Scientist: The target is signal recognition particle 19 kDa protein from TACK group archaea: MLGDRDRVIIYPCYFDSTKSEAKGRKVPKKLAFPSPKIDEIFQAAQELNLDPIIEDKPHPSWWWEETSRISIRKVASKRKLLLMLAQKILEKRRKRT

The starting nanobody, numbered sequentially, is: QVQLQESGGGLVQAGGSLRLSCAASRSLSLFRQLNWYRQPPGMQRELVATILRKGTTLYADSVKGRFTISRDRARNTVYLQMNSLKPEDTGVYYCNAVEINPATGETNYYWGQGTQVTVSS

Colleague: All structures and outcomes here are computed predictions, not measurements.

Scientist: What comes of changing the binder's Lys54 to Tyr and Leu58 to Trp, both in CDR2?

Colleague: A predicted loss. Leu58 rests against the target's Asp39, Phe42 and Ile54, while Lys54 only grazes its Glu66. The variant has no reliable placement. Trp may be too bulky, but the replacements cannot be separated.

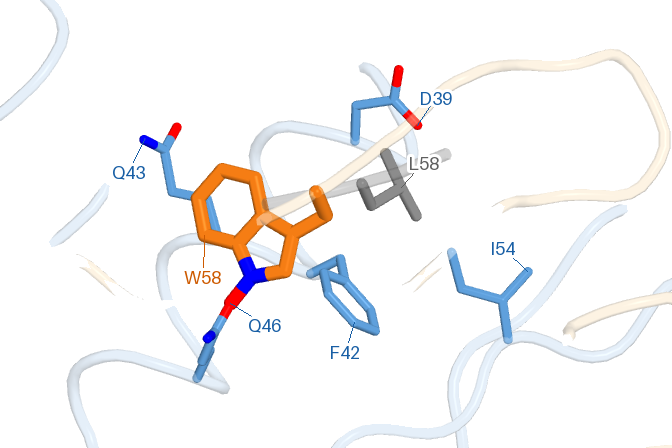
Leu58 to Trp near the target's Asp39, Phe42 and Ile54, with the old side chain gray, the new orange and target residues blue. Here and below, any dashes link polar atoms that lie close in one sampled model; the description keeps to bonds found in a majority of the models.

Scientist: Next, Arg32 to His in CDR1, with Thr50 to Asp, Leu52 to Tyr and Tyr59 to Leu in CDR2?

Colleague: This is also a predicted loss, with no dependable pose. The binder's Thr50 and Leu52 cover the target's Phe42 and Ile54, respectively; the other two hardly make contact. Burying a charge against Phe42 could be costly.

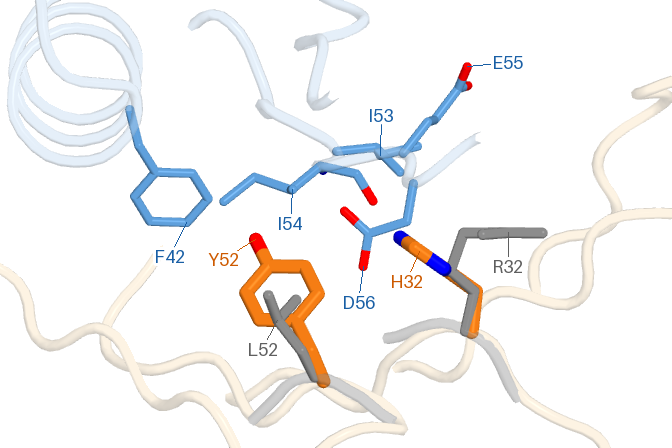
Arg32 to His and Leu52 to Tyr, overlaid on the earlier pose near the target's Ile54 and Asp56.

Scientist: And Gln33 to Asp, Leu52 to Met, Leu58 to Ala and Tyr109 to His?

Colleague: Together they give a predicted loss. The binder's Gln33, in CDR1, hydrogen-bonds to the backbone of the target's Pro52 and Ile54. Asp is shorter and lacks the donor group, while Ala offers less packing surface. Either might explain the uncertain pose.

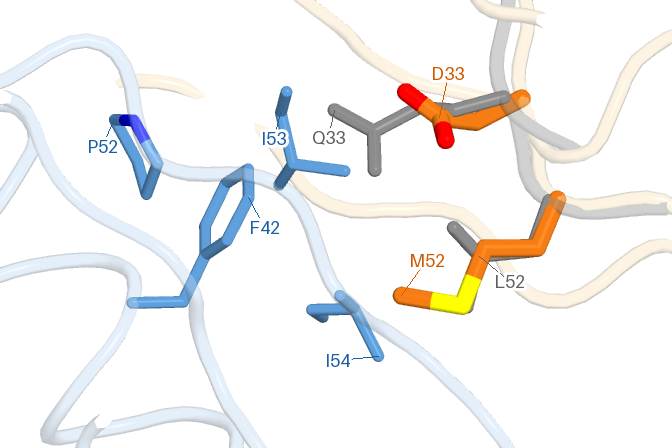
Gln33 to Asp and Leu52 to Met, overlaid on the earlier pose near the target's Pro52 and Ile54.

Scientist: What about Tyr109 to Glu alone, in CDR3?

Colleague: The prediction is essentially unchanged. Both side chains lie against the target's Ile53, so that contact seems not to need a ring. The starting sequence remains the working design.

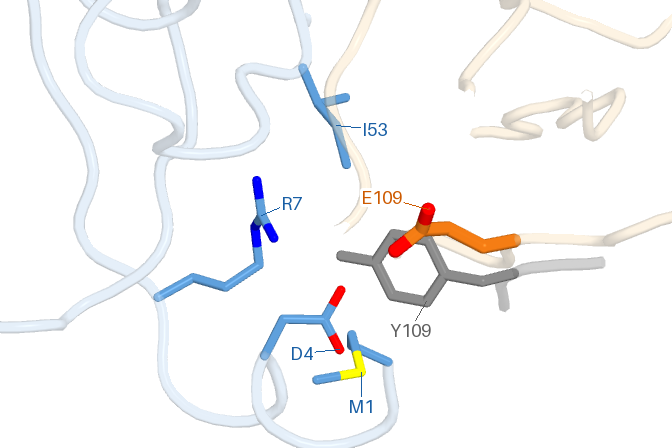
Tyr109 to Glu near the target's Met1, Arg7 and Ile53.

Scientist: And Arg32 to Tyr alone?

Colleague: It is a predicted tie, and is not kept. Arg brushes the target's Ile54 and Asp56, whereas Tyr packs against Glu55 and Asp56. The closer contact brings no evident benefit.

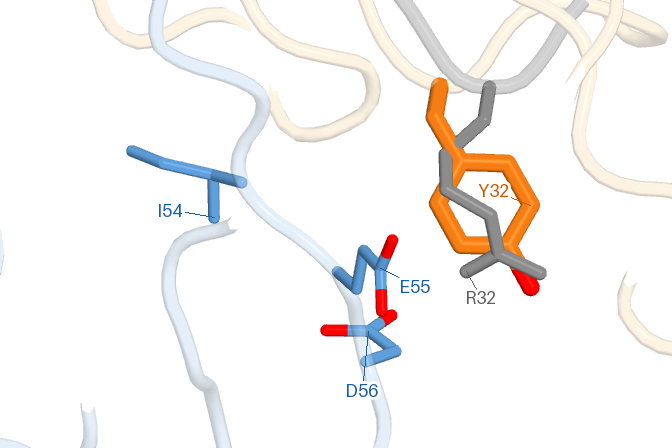
Arg32 to Tyr beside the target's Ile54, Glu55 and Asp56.

Scientist: Suppose the step is Arg32 to Ser, Leu52 to Phe, Leu58 to Gly and Thr107 to Gln?

Colleague: A loss is predicted, and no clear pose emerges. The binder's Arg32 and Thr107 are marginal contacts, so I suspect the leucines: Gly removes the cover on the target's Phe42, and Phe may crowd its Ile54.

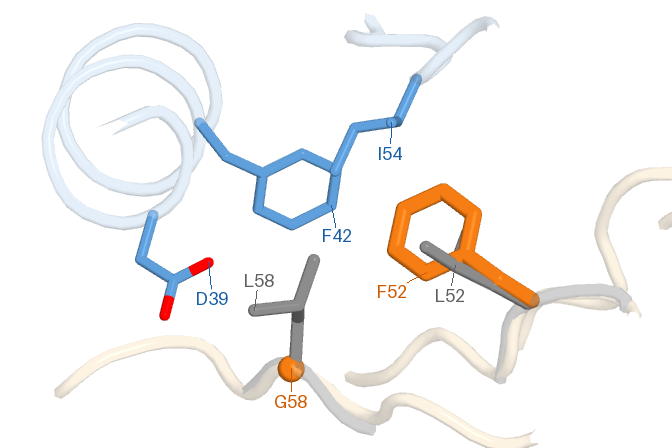
Leu52 to Phe and Leu58 to Gly, overlaid on the earlier pose near the target's Phe42 and Ile54.

Scientist: How about Arg32 to Tyr, Leu52 to Arg, Leu58 to Arg and Tyr109 to Lys?

Colleague: That brings a predicted loss, with no settled placement. Positive charges replace three side chains that packed against the target's Phe42, Ile53 and Ile54. Such greasy surfaces probably cannot repay the cost of stripping water from charged groups.

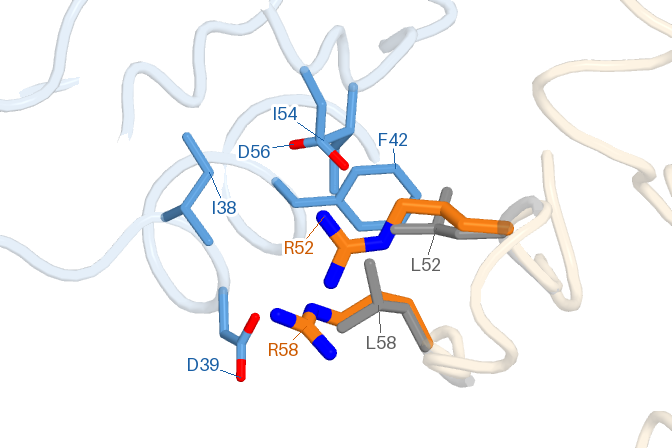
Leu58 to Arg and Leu52 to Arg, overlaid on the earlier pose near the target's Asp39, Phe42 and Ile54.

Scientist: And Leu58 to Trp paired with Lys54 to Gln?

Colleague: The pair is a predicted loss, again without a trustworthy pose. Since the binder's Lys54 scarcely touches the target, suspicion falls on the shared Trp, though it is never tested alone.

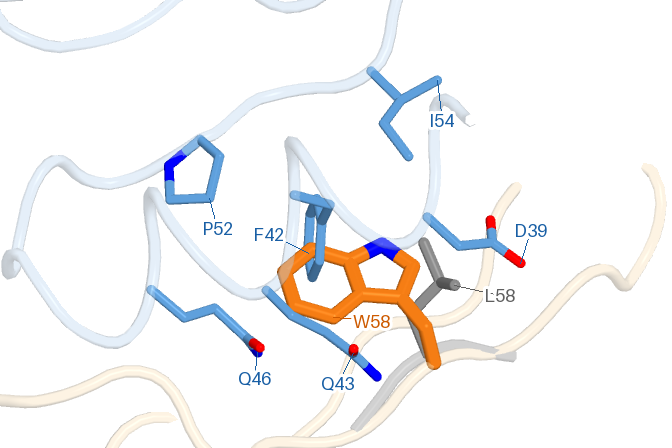
Leu58 to Trp, overlaid on the earlier pose near the target's Asp39, Phe42 and Ile54.

Scientist: What happens with Arg32 to Asn and Gln33 to Tyr?

Colleague: The outcome is a predicted loss, with the pose unresolved. A rigid ring probably cannot reproduce Gln33's hydrogen bonds to the target's backbone, although Asn may contribute too.

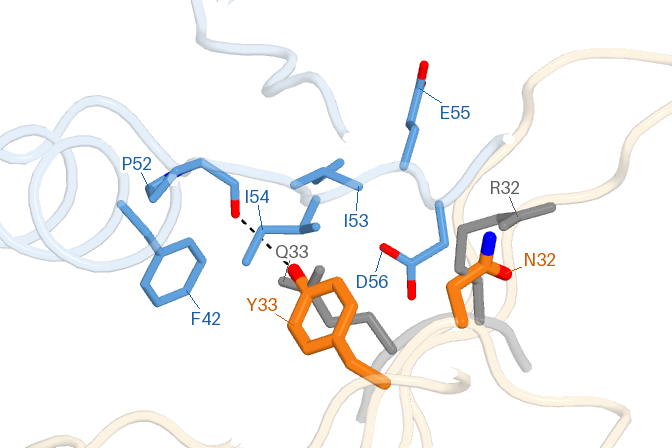
Gln33 to Tyr and Arg32 to Asn near the target's Pro52, Ile54 and Asp56.

Scientist: Now Val98 to Asp, in CDR3?

Colleague: This single replacement causes a predicted loss. Val sits against the target's Ile53, and with Asp no convincing pose remains. That suggests the spot needs a nonpolar side chain.

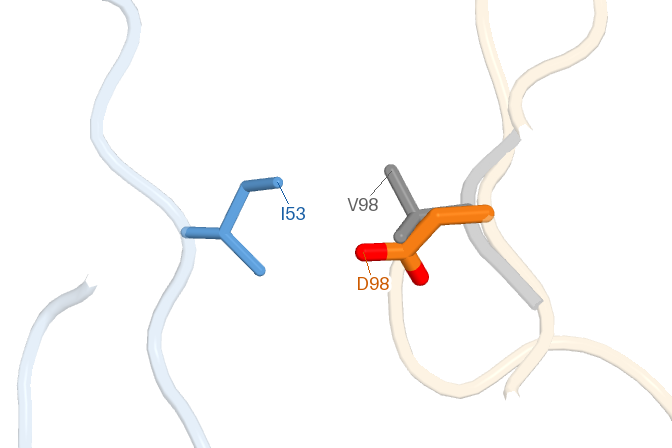
Val98 to Asp, overlaid on the earlier pose beside the target's Ile53.

Scientist: Then Gln33 to Leu with Thr50 to Leu?

Colleague: They yield a predicted loss and an uncertain placement. Leu's side chain cannot hydrogen-bond as Gln33 does, and it may overfill Thr50's space against the target's Phe42.

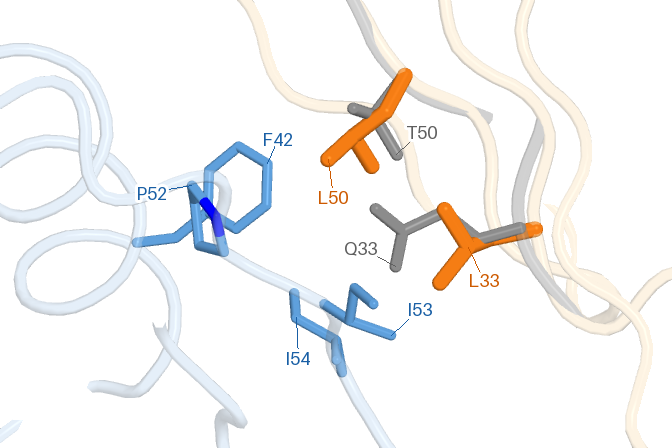
Gln33 to Leu and Thr50 to Leu, overlaid on the earlier pose near the target's Phe42, Pro52 and Ile54.

Scientist: What does Tyr109 to Lys do by itself?

Colleague: It produces a predicted loss. Tyr's packing on the target's Ile53 gives way to no reliable pose. Because Glu is tolerated here, positive charge is a likelier cause than the missing ring.

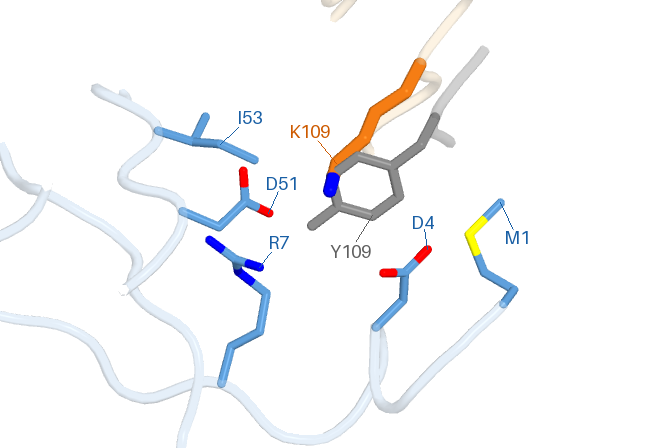
Tyr109 to Lys near the target's Met1, Arg7 and Ile53.

Scientist: And Tyr109 to Asp?

Colleague: A predicted gain, making this the working design. Asp leaves the target's Ile53 to pack on Met1 and Leu2, and hydrogen-bonds to Leu2's backbone. Its short reach may position the carboxylate better than Glu's does.

Elsewhere, the binder's Thr107 meets the target's Gly3, and the binder's Leu47 forms a backbone hydrogen bond to Gln46. The binder's Arg45 also nears the target's like-charged Arg5.

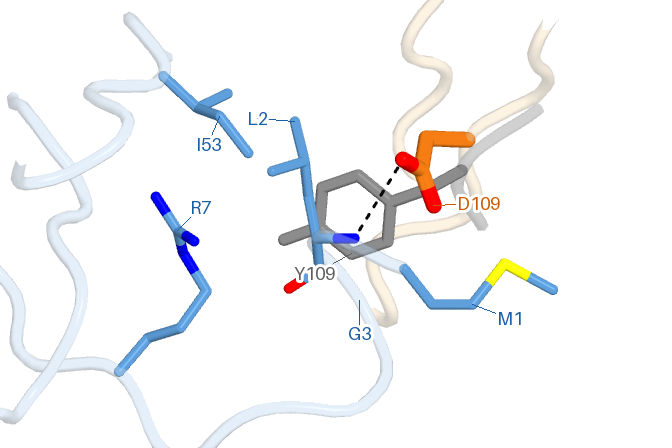
Tyr109 to Asp near the target's Met1, Leu2, Gly3 and Ile53.

Scientist: From there, Tyr59 to Gln?

Colleague: No real change is predicted, so Tyr stays. Its backbone hydrogen bond to the target's Gln43 becomes a light touch on Gln43 and Gln46. The binder's Arg45 also leaves the target's Arg5, perhaps compensating.

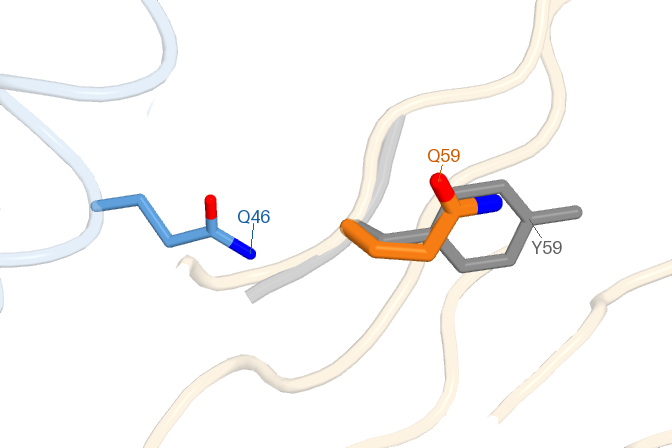
Tyr59 to Gln beside the target's Gln46.

Scientist: What about Leu58 to Pro?

Colleague: The predicted loss is large. Leu packs on the target's Asp39 and Phe42, while the Pro variant finds no firm pose. Pro offers less reach and no backbone NH, so it may also distort the binder's strand.

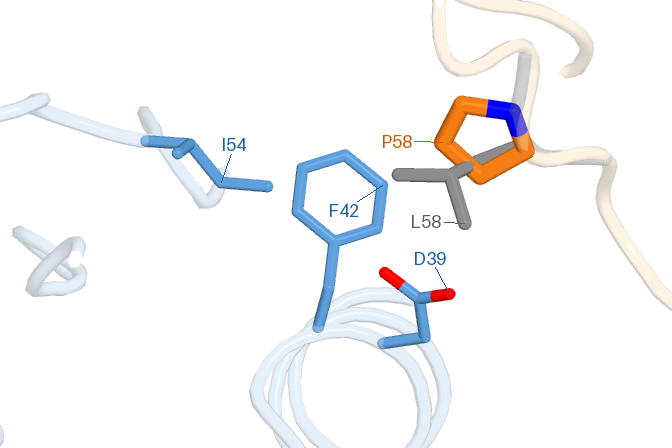
Leu58 to Pro, overlaid on the earlier pose near the target's Asp39, Phe42 and Ile54.

Scientist: And Thr50 to Ser, Leu52 to Phe, Tyr59 to Trp and Asp109 to Ala?

Colleague: They give a large predicted loss, with no credible placement. Ala cannot keep Asp's hydrogen bond to the target's Leu2, and packing on its Phe42 and Ile54 may suffer too. No single cause is isolated.

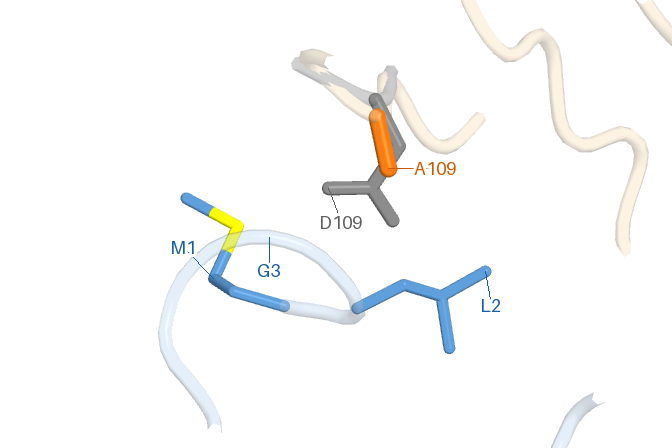
Asp109 to Ala, overlaid on the earlier pose near the target's Met1, Leu2 and Gly3.

Scientist: How do Leu58 to Tyr and Tyr59 to Asn fare?

Colleague: They bring a large predicted gain, and both enter the working design. Tyr58 retains packing on the target's Asp39 and Phe42, reaches Ile54 and hydrogen-bonds to Asp39. A ring tipped with a hydroxyl plausibly suits this greasy patch with an acidic edge better than Trp would.

Asn59 gives up the bond to the target's Gln43 and just skims Gln46, though its share of the gain is unknown. The binder's Arg45 regains a backbone hydrogen bond to the target's Asn49, and the binder's Asp61 packs against Glu47.

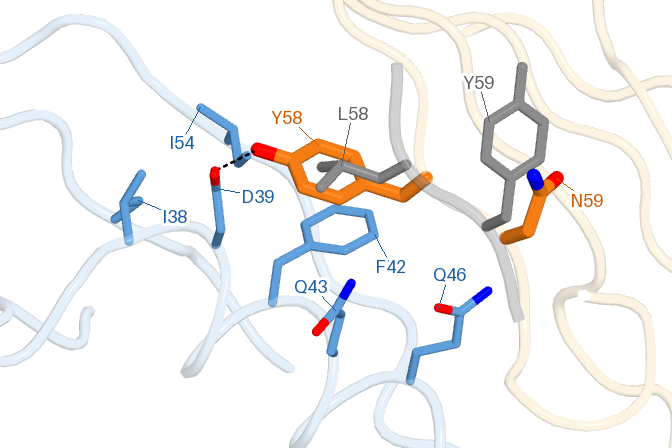
Leu58 to Tyr and Tyr59 to Asn near the target's Asp39, Phe42, Gln46 and Ile54.

Scientist: Next, Leu30 to Ile, Arg32 to Gly, Lys54 to Ile and Thr57 to Ile?

Colleague: A large loss is predicted, and the pose becomes unreliable. In the working design, Arg32 and Lys54 both form salt bridges to the target's Asp56; Leu30 and Thr57 make no lasting contact. Removing both of those charges may be responsible.

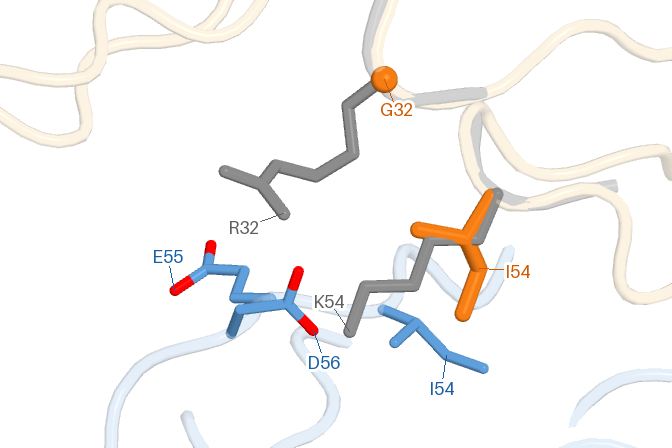
Arg32 to Gly and Lys54 to Ile, overlaid on the earlier pose near the target's Glu55 and Asp56.

Scientist: And Arg32 to Gly, Leu34 to Ile, Asn101 to Asp and Thr107 to Ile?

Colleague: This step is a predicted gain, and all four carry forward. The binder's Ile107 keeps contact with the target's Gly3 and adds Ile53, a natural nonpolar partner. That may help, though it is not isolated. Positions 34 and 101 make no persistent contact before or after.

Gly32 gives up the target's Glu55 and Asp56, so Arg32 appears dispensable, at least with the binder's Lys54 retained. The latest Arg45 and Asp61 contacts also disappear.

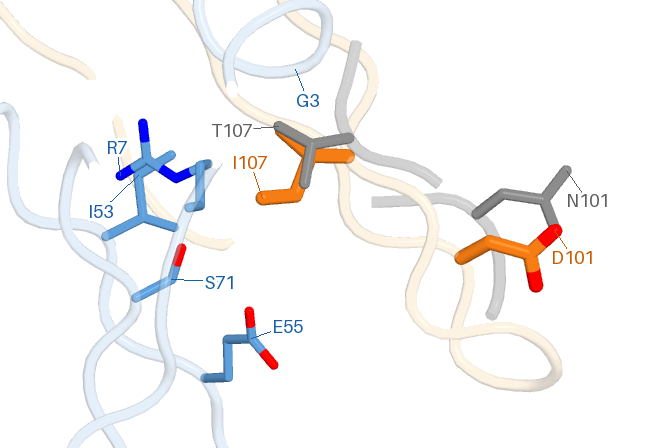
Thr107 to Ile and Asn101 to Asp near the target's Gly3, Ile53 and Glu55.

Scientist: Which design is best overall?

Colleague: That one, a large predicted gain over the start, with a confidently modelled interface: QVQLQESGGGLVQAGGSLRLSCAASRSLSLFGQINWYRQPPGMQRELVATILRKGTTYNADSVKGRFTISRDRARNTVYLQMNSLKPEDTGVYYCNAVEIDPATGEINDYWGQGTQVTVSS

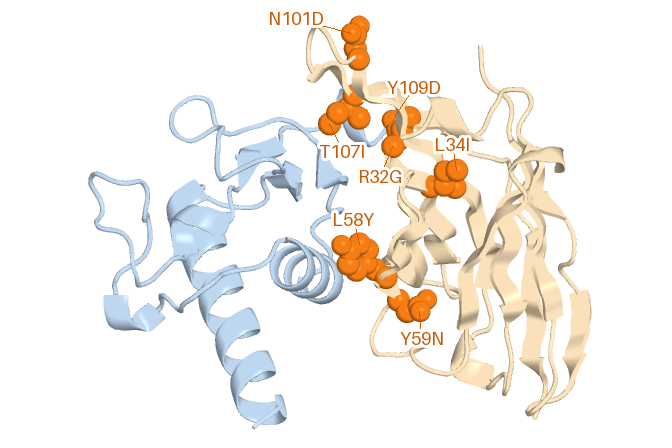
The final complex, with the target pale blue, the binder pale orange and side chains that differ from the start as orange spheres.

Scientist: So what does this target want from a binder?

Colleague: The predictions favor nonpolar packing edged with hydrogen bonds. The binder's Leu47, Thr50, Leu52 and Tyr58 cover the target's Phe42 and Ile54, with Tyr58 also bonding to Asp39. The binder's Val98 and Ile107 cover Ile53.

Gln at binder position 33 holds the target's backbone at Pro52 and Ile54, and a short acid at 109 holds it at Leu2 and Gly3. Untested framework contacts join the binder's Tyr37, Gln44 and Asp61 to the target's Asp51, Asn49 and Lys92, respectively.

The predictions argue against Pro at binder position 58, Asp at 98 and Lys at 109. Less certainly, since the evidence comes from combined replacements, they disfavor Trp or tiny residues at 58, changes at 33, 50 or 52, and removing both positive charges near the target's Asp56.